Scientist: The starting design is a 65-residue minibinder against a DUF202 domain-containing protein from Variovorax.

Target sequence: MNAAEVLDAAPESVSGDPAEEYKGVCDFMRLYATLRFYQLALLLGTTGSIITALSSHAVRSSFARAELLKTGGLVISLAFLVMEFRSTTYWHRLRDRGNALAQQLRYLRFPTPSRWNPLTTSGAGFYLHAVVSALWLASLFLRLQPPA

Starting design: MSKKIDDEFEKLVDDYENGDLEGFLKFFSLYLDVVINGNDSELKIAAKYLAKMFKALKKKYFKIF

This is the structural model for those sequences.
Amino acid sequence: MNAAEVLDAAPESVSGDPAEEYKGVCDFMRLYATLRFYQLALLLGTTGSIITALSSHAVRSSFARAELLKTGGLVISLAFLVMEFRSTTYWHRLRDRGNALAQQLRYLRFPTPSRWNPLTTSGAGFYLHAVVSALWLASLFLRLQPPA
Amino acid sequence: MSKKIDDEFEKLVDDYENGDLEGFLKFFSLYLDVVINGNDSELKIAAKYLAKMFKALKKKYFKIF
Repeated sequence: MNAAEVLDAAPESVSGDPAEEYKGVCDFMRLYATLRFYQLALLLGTTGSIITALSSHAVRSSFARAELLKTGGLVISLAFLVMEFRSTTYWHRLRDRGNALAQQLRYLRFPTPSRWNPLTTSGAGFYLHAVVSALWLASLFLRLQPPA
Repeated sequence: MSKKIDDEFEKLVDDYENGDLEGFLKFFSLYLDVVINGNDSELKIAAKYLAKMFKALKKKYFKIF
């Protein structure tokens, strides 16, 4: 078999293989699950850093600096909330495709609980990001009328 | 000094827009430092680039769809 025959056969023989697509779907599901974990760790790390900075002497003596840190916390947590929502949406699309392939291949299917159920990873993650965002927003309201 | 901080923030936002997550972490570190230790003109610069970073984050996540 010469190189031209190998090249011609390989692309066509790989296309449309449901078992190979299933493996790829599962690989991407694992990737997005891992990325969601790292995003959560970054949210908690950045939130902790800002809370520590809010305790510093220079920030405690300056309303403007405190408000900038709280605004930073809100912006960051809202960005992570959007990232969590989108990552979860894409993960669910991958799961649904994987279940279709699993049915075709006679494999066991993934469970499909409601994404909004707070006992699931998807629901708990979304609500955690939402609560963190709401707490940052509330902290700004607590500073709207400071004793000056 | 304010121009140097402005240039550094701009570079870090550009690094993040080009796919460098380390740029985001460096931006956050610089932001905290400027907010804690900077003068009033530097605080305005930090606020400006927080808004730019949020815009960069939004743009980056549109590409997922």

How does it sit?

Colleague: All structures and binding effects here are model predictions, not experimental findings. The binder lays its second and third helices against a helical, largely hydrophobic face. In helix 2, Phe28 rests on the target's Thr46, Ser49, Ile50 and Ile76, while the backbone at Val35, Ile36 and Gly38 hydrogen-bonds to target Arg65. Helix 3 and the tail follow the target from Arg65 to Arg86.

Scientist: What does V35W do, near the end of helix 2?

Colleague: It is expected to reduce affinity sharply. Val35 nestles against target Arg65, Leu68 and Leu69, with a backbone hydrogen bond to the arginine. With tryptophan, no reliable binding mode emerges, probably because the indole is too large for that space.

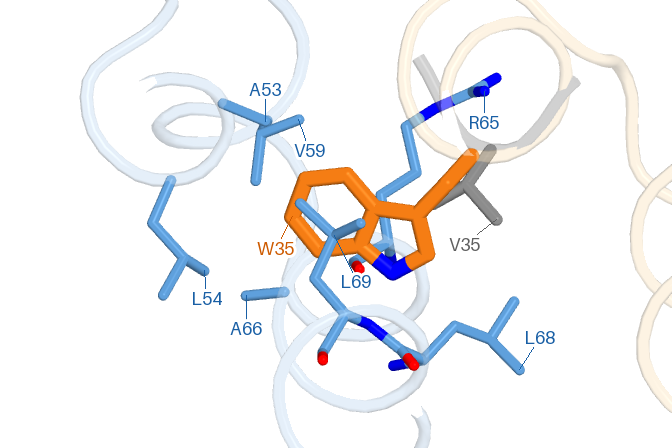
V35W laid onto the earlier pose near target Arg65, Leu68 and Leu69, with the old side chain gray, the new one orange and target residues blue. Here and below, any dashes link polar atoms that lie close in one sampled model; the description keeps to bonds found in a majority of the models.

Scientist: And Y31Q, one turn earlier?

Colleague: This mutation is expected to reduce affinity greatly. Tyr31 hydrogen-bonds to the backbone of target Leu68, whereas the glutamine design has no dependable placement. Glutamine can also donate hydrogen bonds, but may lack the reach or the nonpolar surface needed here.

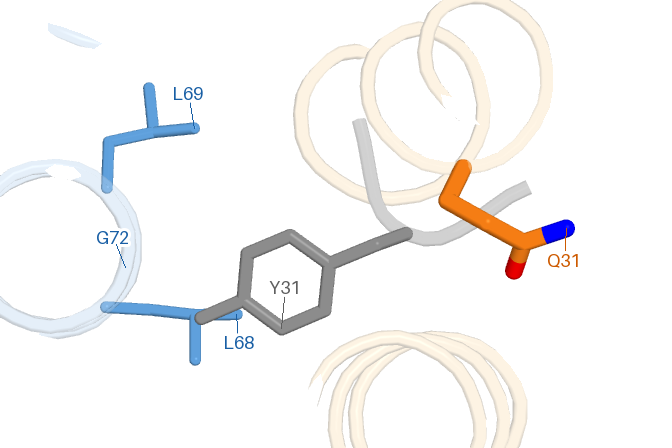
Y31Q beside target Leu68, Leu69 and Gly72.

Scientist: How about L57I in helix 3?

Colleague: Affinity is expected to stay about the same. Leu57 touches target Ala79, and isoleucine adds Met83. The binder's Phe24 and Leu25 also pick up target Phe80 and Leu42, respectively. The swap preserves size and hydrophobicity, and the extra contacts bring no clear benefit.

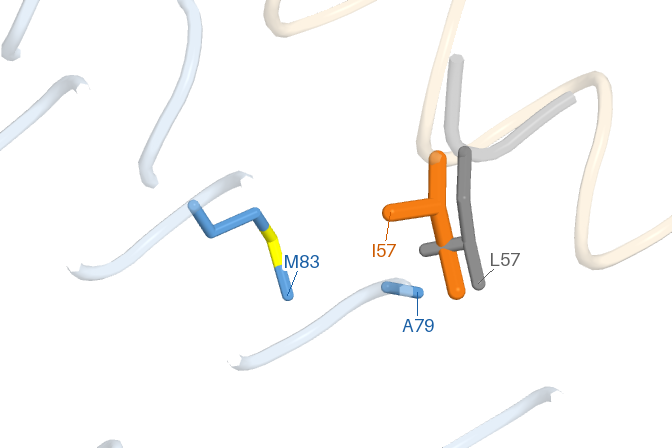
L57I with target Ala79 and Met83.

Scientist: What happens with Y31F?

Colleague: It is expected to leave affinity essentially unchanged. Phenylalanine gives up the hydrogen bond and lies against target Leu68 and Gly72. Elsewhere, the binder's Phe62 gains target Val82 and its Leu43 loses target Leu68. Taken with the glutamine result, this suggests that the ring matters more than the hydroxyl.

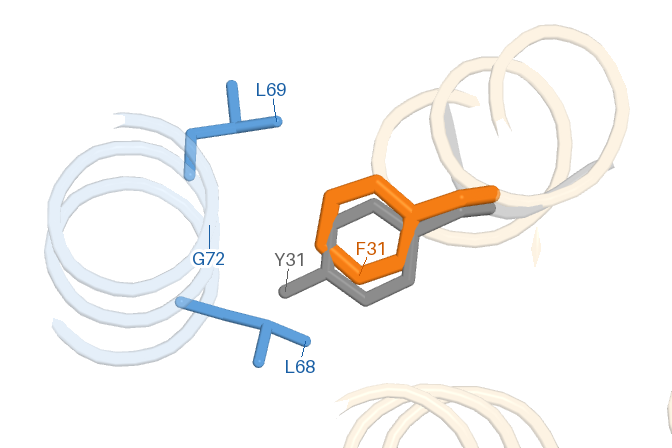
Y31F among target Leu68, Leu69 and Gly72.

Scientist: And L50F, midway along helix 3?

Colleague: That is expected to reduce affinity. Leu50 covers target Thr71, Gly72 and Val75, and phenylalanine trades Thr71 for Ile76. Glycine leaves a shallow hollow on a helix, and branched leucine may fill this one better than a rigid ring.

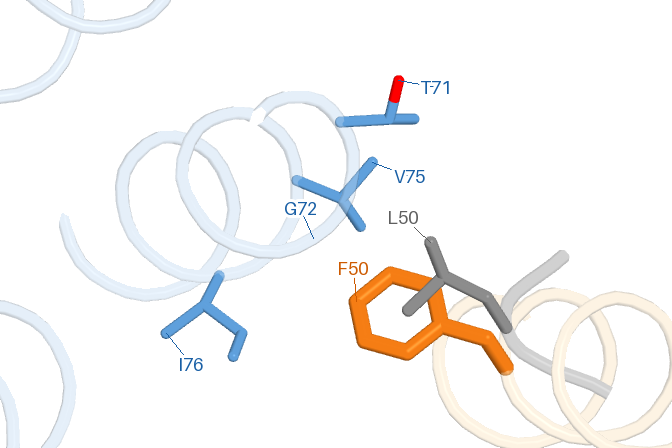
L50F against target Thr71, Gly72, Val75 and Ile76.

Scientist: What about F65Y, at the binder's C-terminus?

Colleague: No real change in affinity is expected. Phe65 leans on target Arg86, while tyrosine makes no lasting contact, so this terminal interaction appears to contribute little.

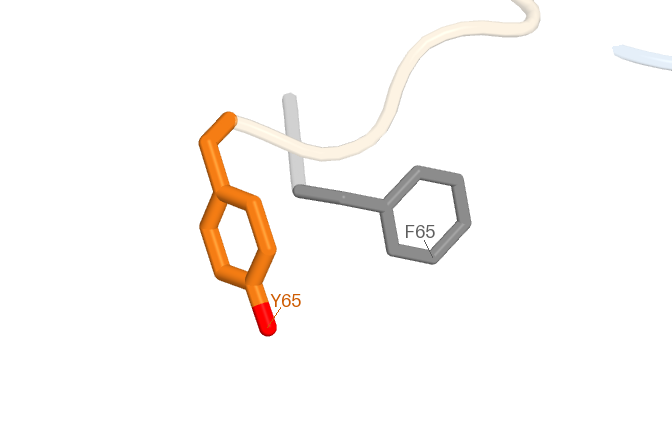
F65Y with the old binder laid onto the new pose and no target residue close enough to draw.

Scientist: How do F28M and V35R fare together?

Colleague: The pair is expected to reduce affinity severely, and the model cannot place the design with confidence. Methionine removes the ring that sits among target Thr46, Ser49, Ile50 and Ile76. Arginine replaces a compact valine with a long, positive side chain beside target Arg65. Crowding or repulsion there is plausible, but the two effects cannot be separated.

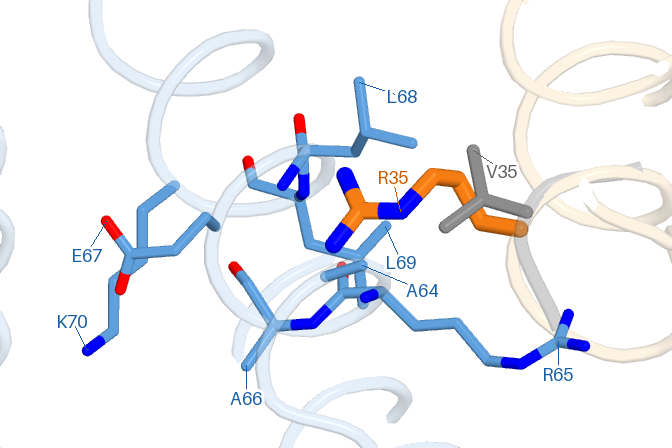
V35R laid onto the earlier pose near target Arg65, Leu68 and Leu69.

Scientist: And F24M combined with L50Y?

Colleague: These are expected to reduce affinity substantially. Phe24 only grazes target Phe80, while Leu50 sits on target Thr71, Gly72 and Val75. With both replaced, there is no trustworthy pose. A poorly fitting ring at position 50 would agree with L50F, though this design alone cannot assign the blame.

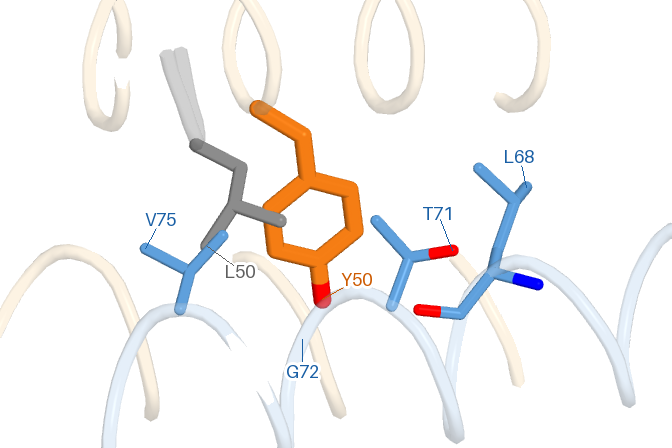
L50Y near target Leu68, Thr71, Gly72 and Val75.

Scientist: What does Y61N do, late in helix 3?

Colleague: It is expected to enhance affinity, and this design becomes the baseline. Tyr61 lies against target Met83 and Arg86. Asparagine stops packing against the arginine but keeps both Met83 and the backbone hydrogen bond to Arg86. The binder's Phe24 gains target Phe80, and its Phe62 gains Val82. A smaller side chain may let the helices settle better, although those same gains appeared earlier without benefit.

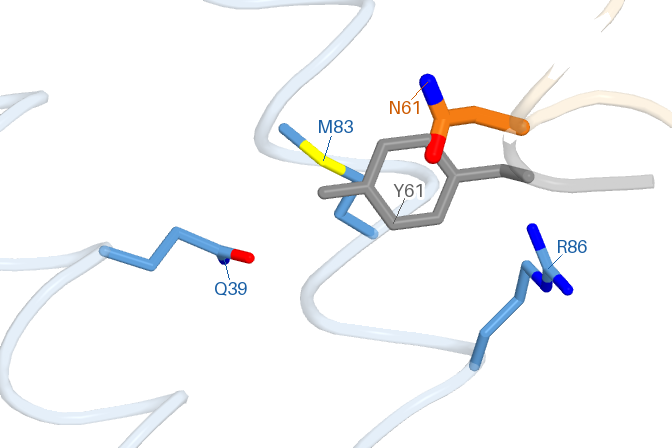
Y61N with target Gln39, Met83 and Arg86.

Scientist: On that baseline, what about I64N in the tail?

Colleague: Affinity is expected to hold steady. Ile64 merely brushes target Phe85 and Arg86, and asparagine finds no stable partner. There seems to be little hydrophobic contact to lose.

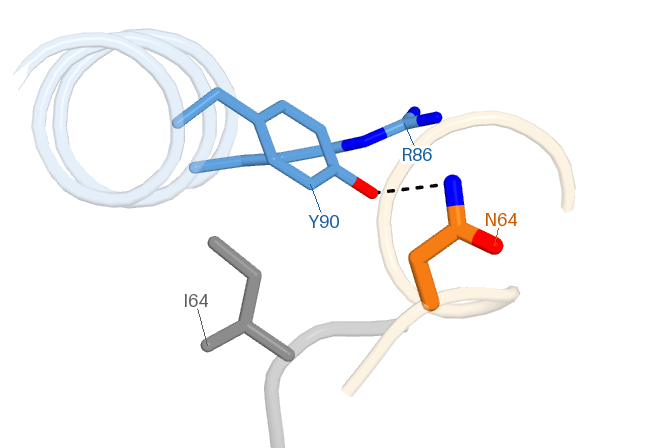
I64N near target Arg86 and Tyr90, with the old binder laid onto the new pose.

Scientist: And L43V, early in helix 3?

Colleague: It is expected to have little effect on affinity. Leu43 touches target Arg65 and Leu68, but the shorter valine reaches only Arg65. The binder's Ala47 takes up Leu68, and its Asp40 forms a salt bridge with Arg65 while its Ile36 loses a backbone hydrogen bond there. These changes may offset one another.

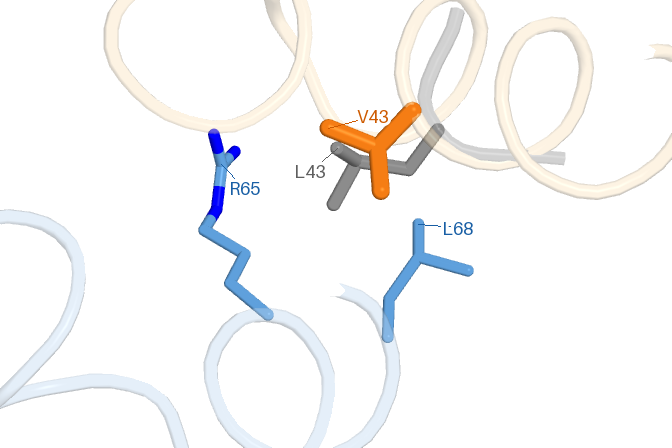
L43V beside target Arg65 and Leu68.

Scientist: What does F24M do by itself?

Colleague: Affinity is expected to remain much the same. In this baseline, Phe24 contacts target Ile76 and Phe80. Methionine meets Ala79 instead, and the binder's Phe28 loses target Ser49. A flexible hydrophobic side chain seems adequate, which points toward L50Y as the trouble in the earlier pair, though the baseline differs.

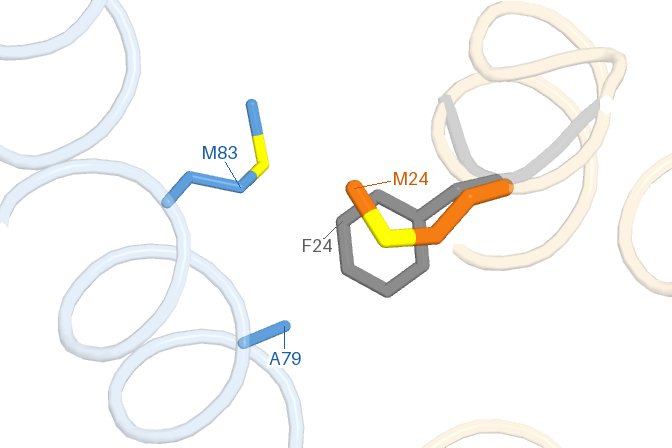
F24M near target Ala79 and Met83, with the old binder laid onto the new pose.

Scientist: How about Y31W?

Colleague: This mutation is expected to enhance affinity, and it joins Y61N in the baseline. Tyr31 touches target Leu68 and hydrogen-bonds to its backbone. Tryptophan drops that bond but spreads across Leu68, Leu69 and Gly72. The binder's Phe24, Leu25 and Leu32 gain target Thr46, Leu42 and Ser49, respectively, while its Leu43 loses Leu68. With glutamine, phenylalanine and tyrosine for comparison, broad aromatic coverage looks like what this patch favors.

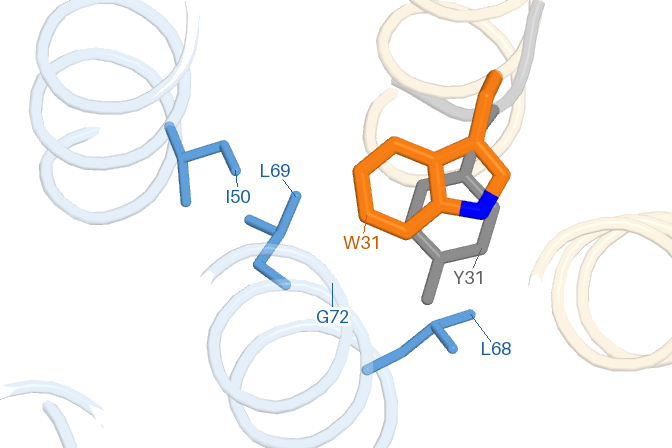
Y31W among target Ile50, Leu68, Leu69 and Gly72.

Scientist: And F28H together with L57V?

Colleague: The combination is expected to enhance affinity, so both enter the baseline. His28 keeps phenylalanine's contacts with target Thr46 and Ile50, gives up Ile76, and hydrogen-bonds to Ser49 where there was only packing. A polar ring plausibly suits that partly polar patch. Val57 touches target Ala79, Val82 and Met83, where leucine met only Ala79, perhaps because a shorter side chain allows a closer approach. The binder's Tyr16 and Leu21 also reach target Met83, and Leu21 gains Tyr38, while Phe24 loses Thr46. Neither mutation appears alone, so the credit belongs to the pair.

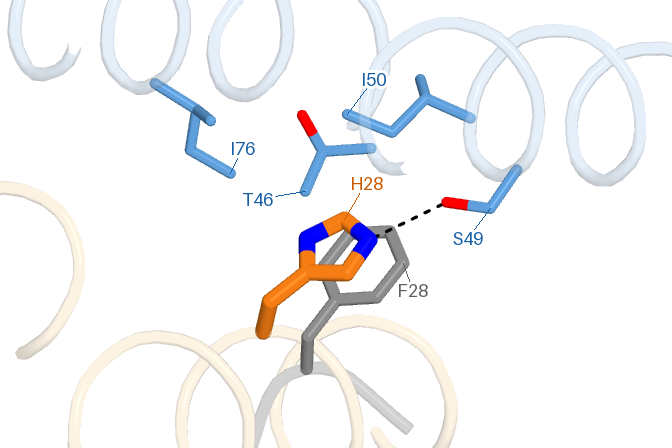
F28H with target Thr46, Ser49, Ile50 and Ile76.

Scientist: What about L25M in helix 2?

Colleague: No appreciable shift in affinity is expected. Leu25 rests on target Leu42, and methionine keeps that contact and extends to Thr46. Either hydrophobic side chain appears to serve.

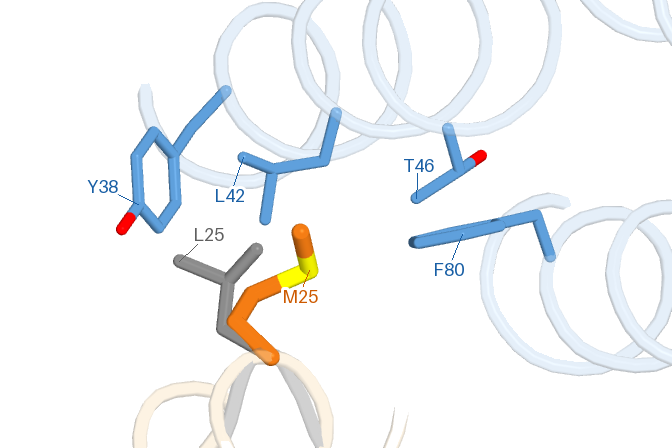
L25M near target Tyr38, Leu42, Thr46 and Phe80.

Scientist: And I5T, in helix 1?

Colleague: It is expected to be neutral for affinity. Neither isoleucine nor threonine engages the target consistently, so the added polarity probably goes unnoticed at the interface.

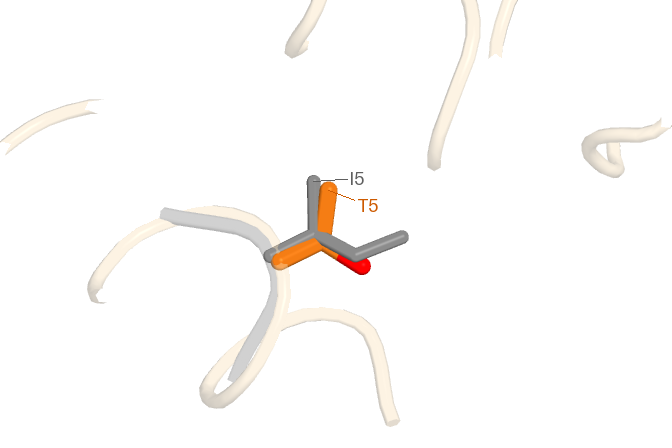
I5T, with no target residue close enough to draw.

Scientist: What happens with F62L, at the end of helix 3?

Colleague: Affinity is expected to stay level. Phenylalanine and leucine both touch target Val82, suggesting that this contact does not need a ring.

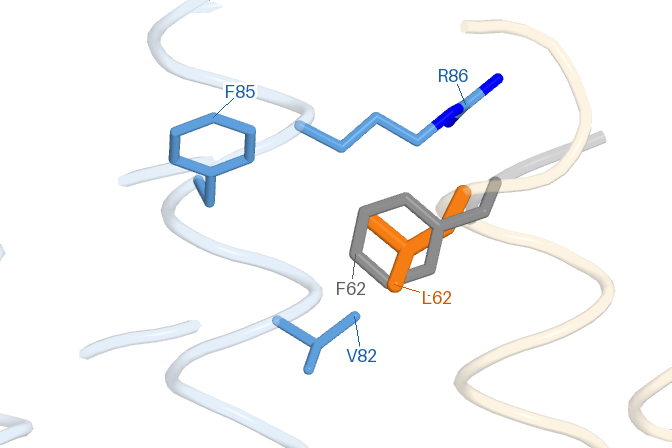
F62L beside target Val82, Phe85 and Arg86.

Scientist: And L21E, near the start of helix 2?

Colleague: This one is expected to reduce affinity. Leu21 fits against target Tyr38, Leu42 and Met83, and glutamate holds none of them. A charged group is costly to bury among such nonpolar neighbors, which likely explains the loss. A new contact between the binder's Phe65 and target Thr89 does not make up for it.

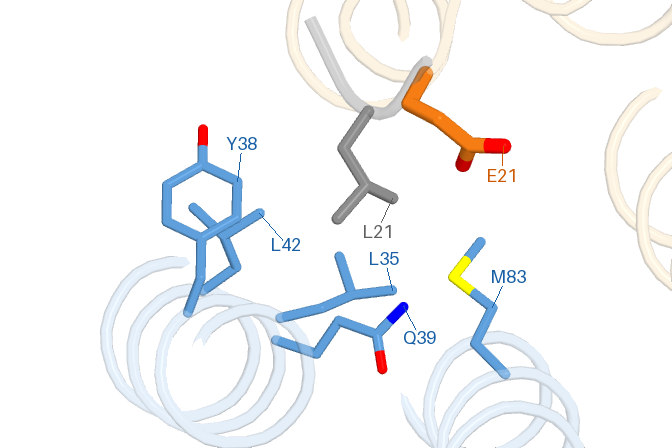
L21E among target Leu35, Tyr38, Gln39, Leu42 and Met83.

Scientist: Which design comes out best overall?

Colleague: The one carrying F28H, Y31W, L57V and Y61N. It is expected to enhance affinity greatly over the start, and its interface is predicted with confidence.

Final design: MSKKIDDEFEKLVDDYENGDLEGFLKFHSLWLDVVINGNDSELKIAAKYLAKMFKAVKKKNFKIF

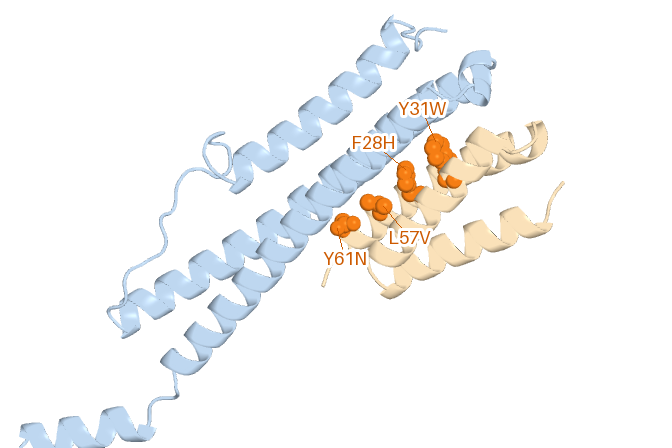
The whole final complex, with the target pale blue, the binder pale orange and side chains that differ from the start as orange spheres.

Scientist: So what does this target want from a binder?

Colleague: The predictions favor two helices with a closely fitted, mostly hydrophobic face. On helix 2, they favor a nonpolar residue such as Leu21 against target Tyr38, Leu42 and Met83, and a broad aromatic, Trp31, over target Leu68, Leu69 and Gly72. Compact Val35 fits where the binder's backbone hydrogen-bonds to target Arg65.

On helix 3, they favor Leu50 over target Gly72 and Val75, and small Asn61 beside target Met83 and Arg86, with Phe54 covering target Val75, Leu78 and Ala79 in between. His28, bonded to target Ser49, and Val57, against target Ala79, Val82 and Met83, are favored as a pair.

Binder positions 24, 25, 43 and 62 tolerate the hydrophobic alternatives tried, and positions 5, 64 and 65 seem to matter little. The predictions argue against negative charge at 21, losing the ring at 31, bulk at 35 and an aromatic at 50.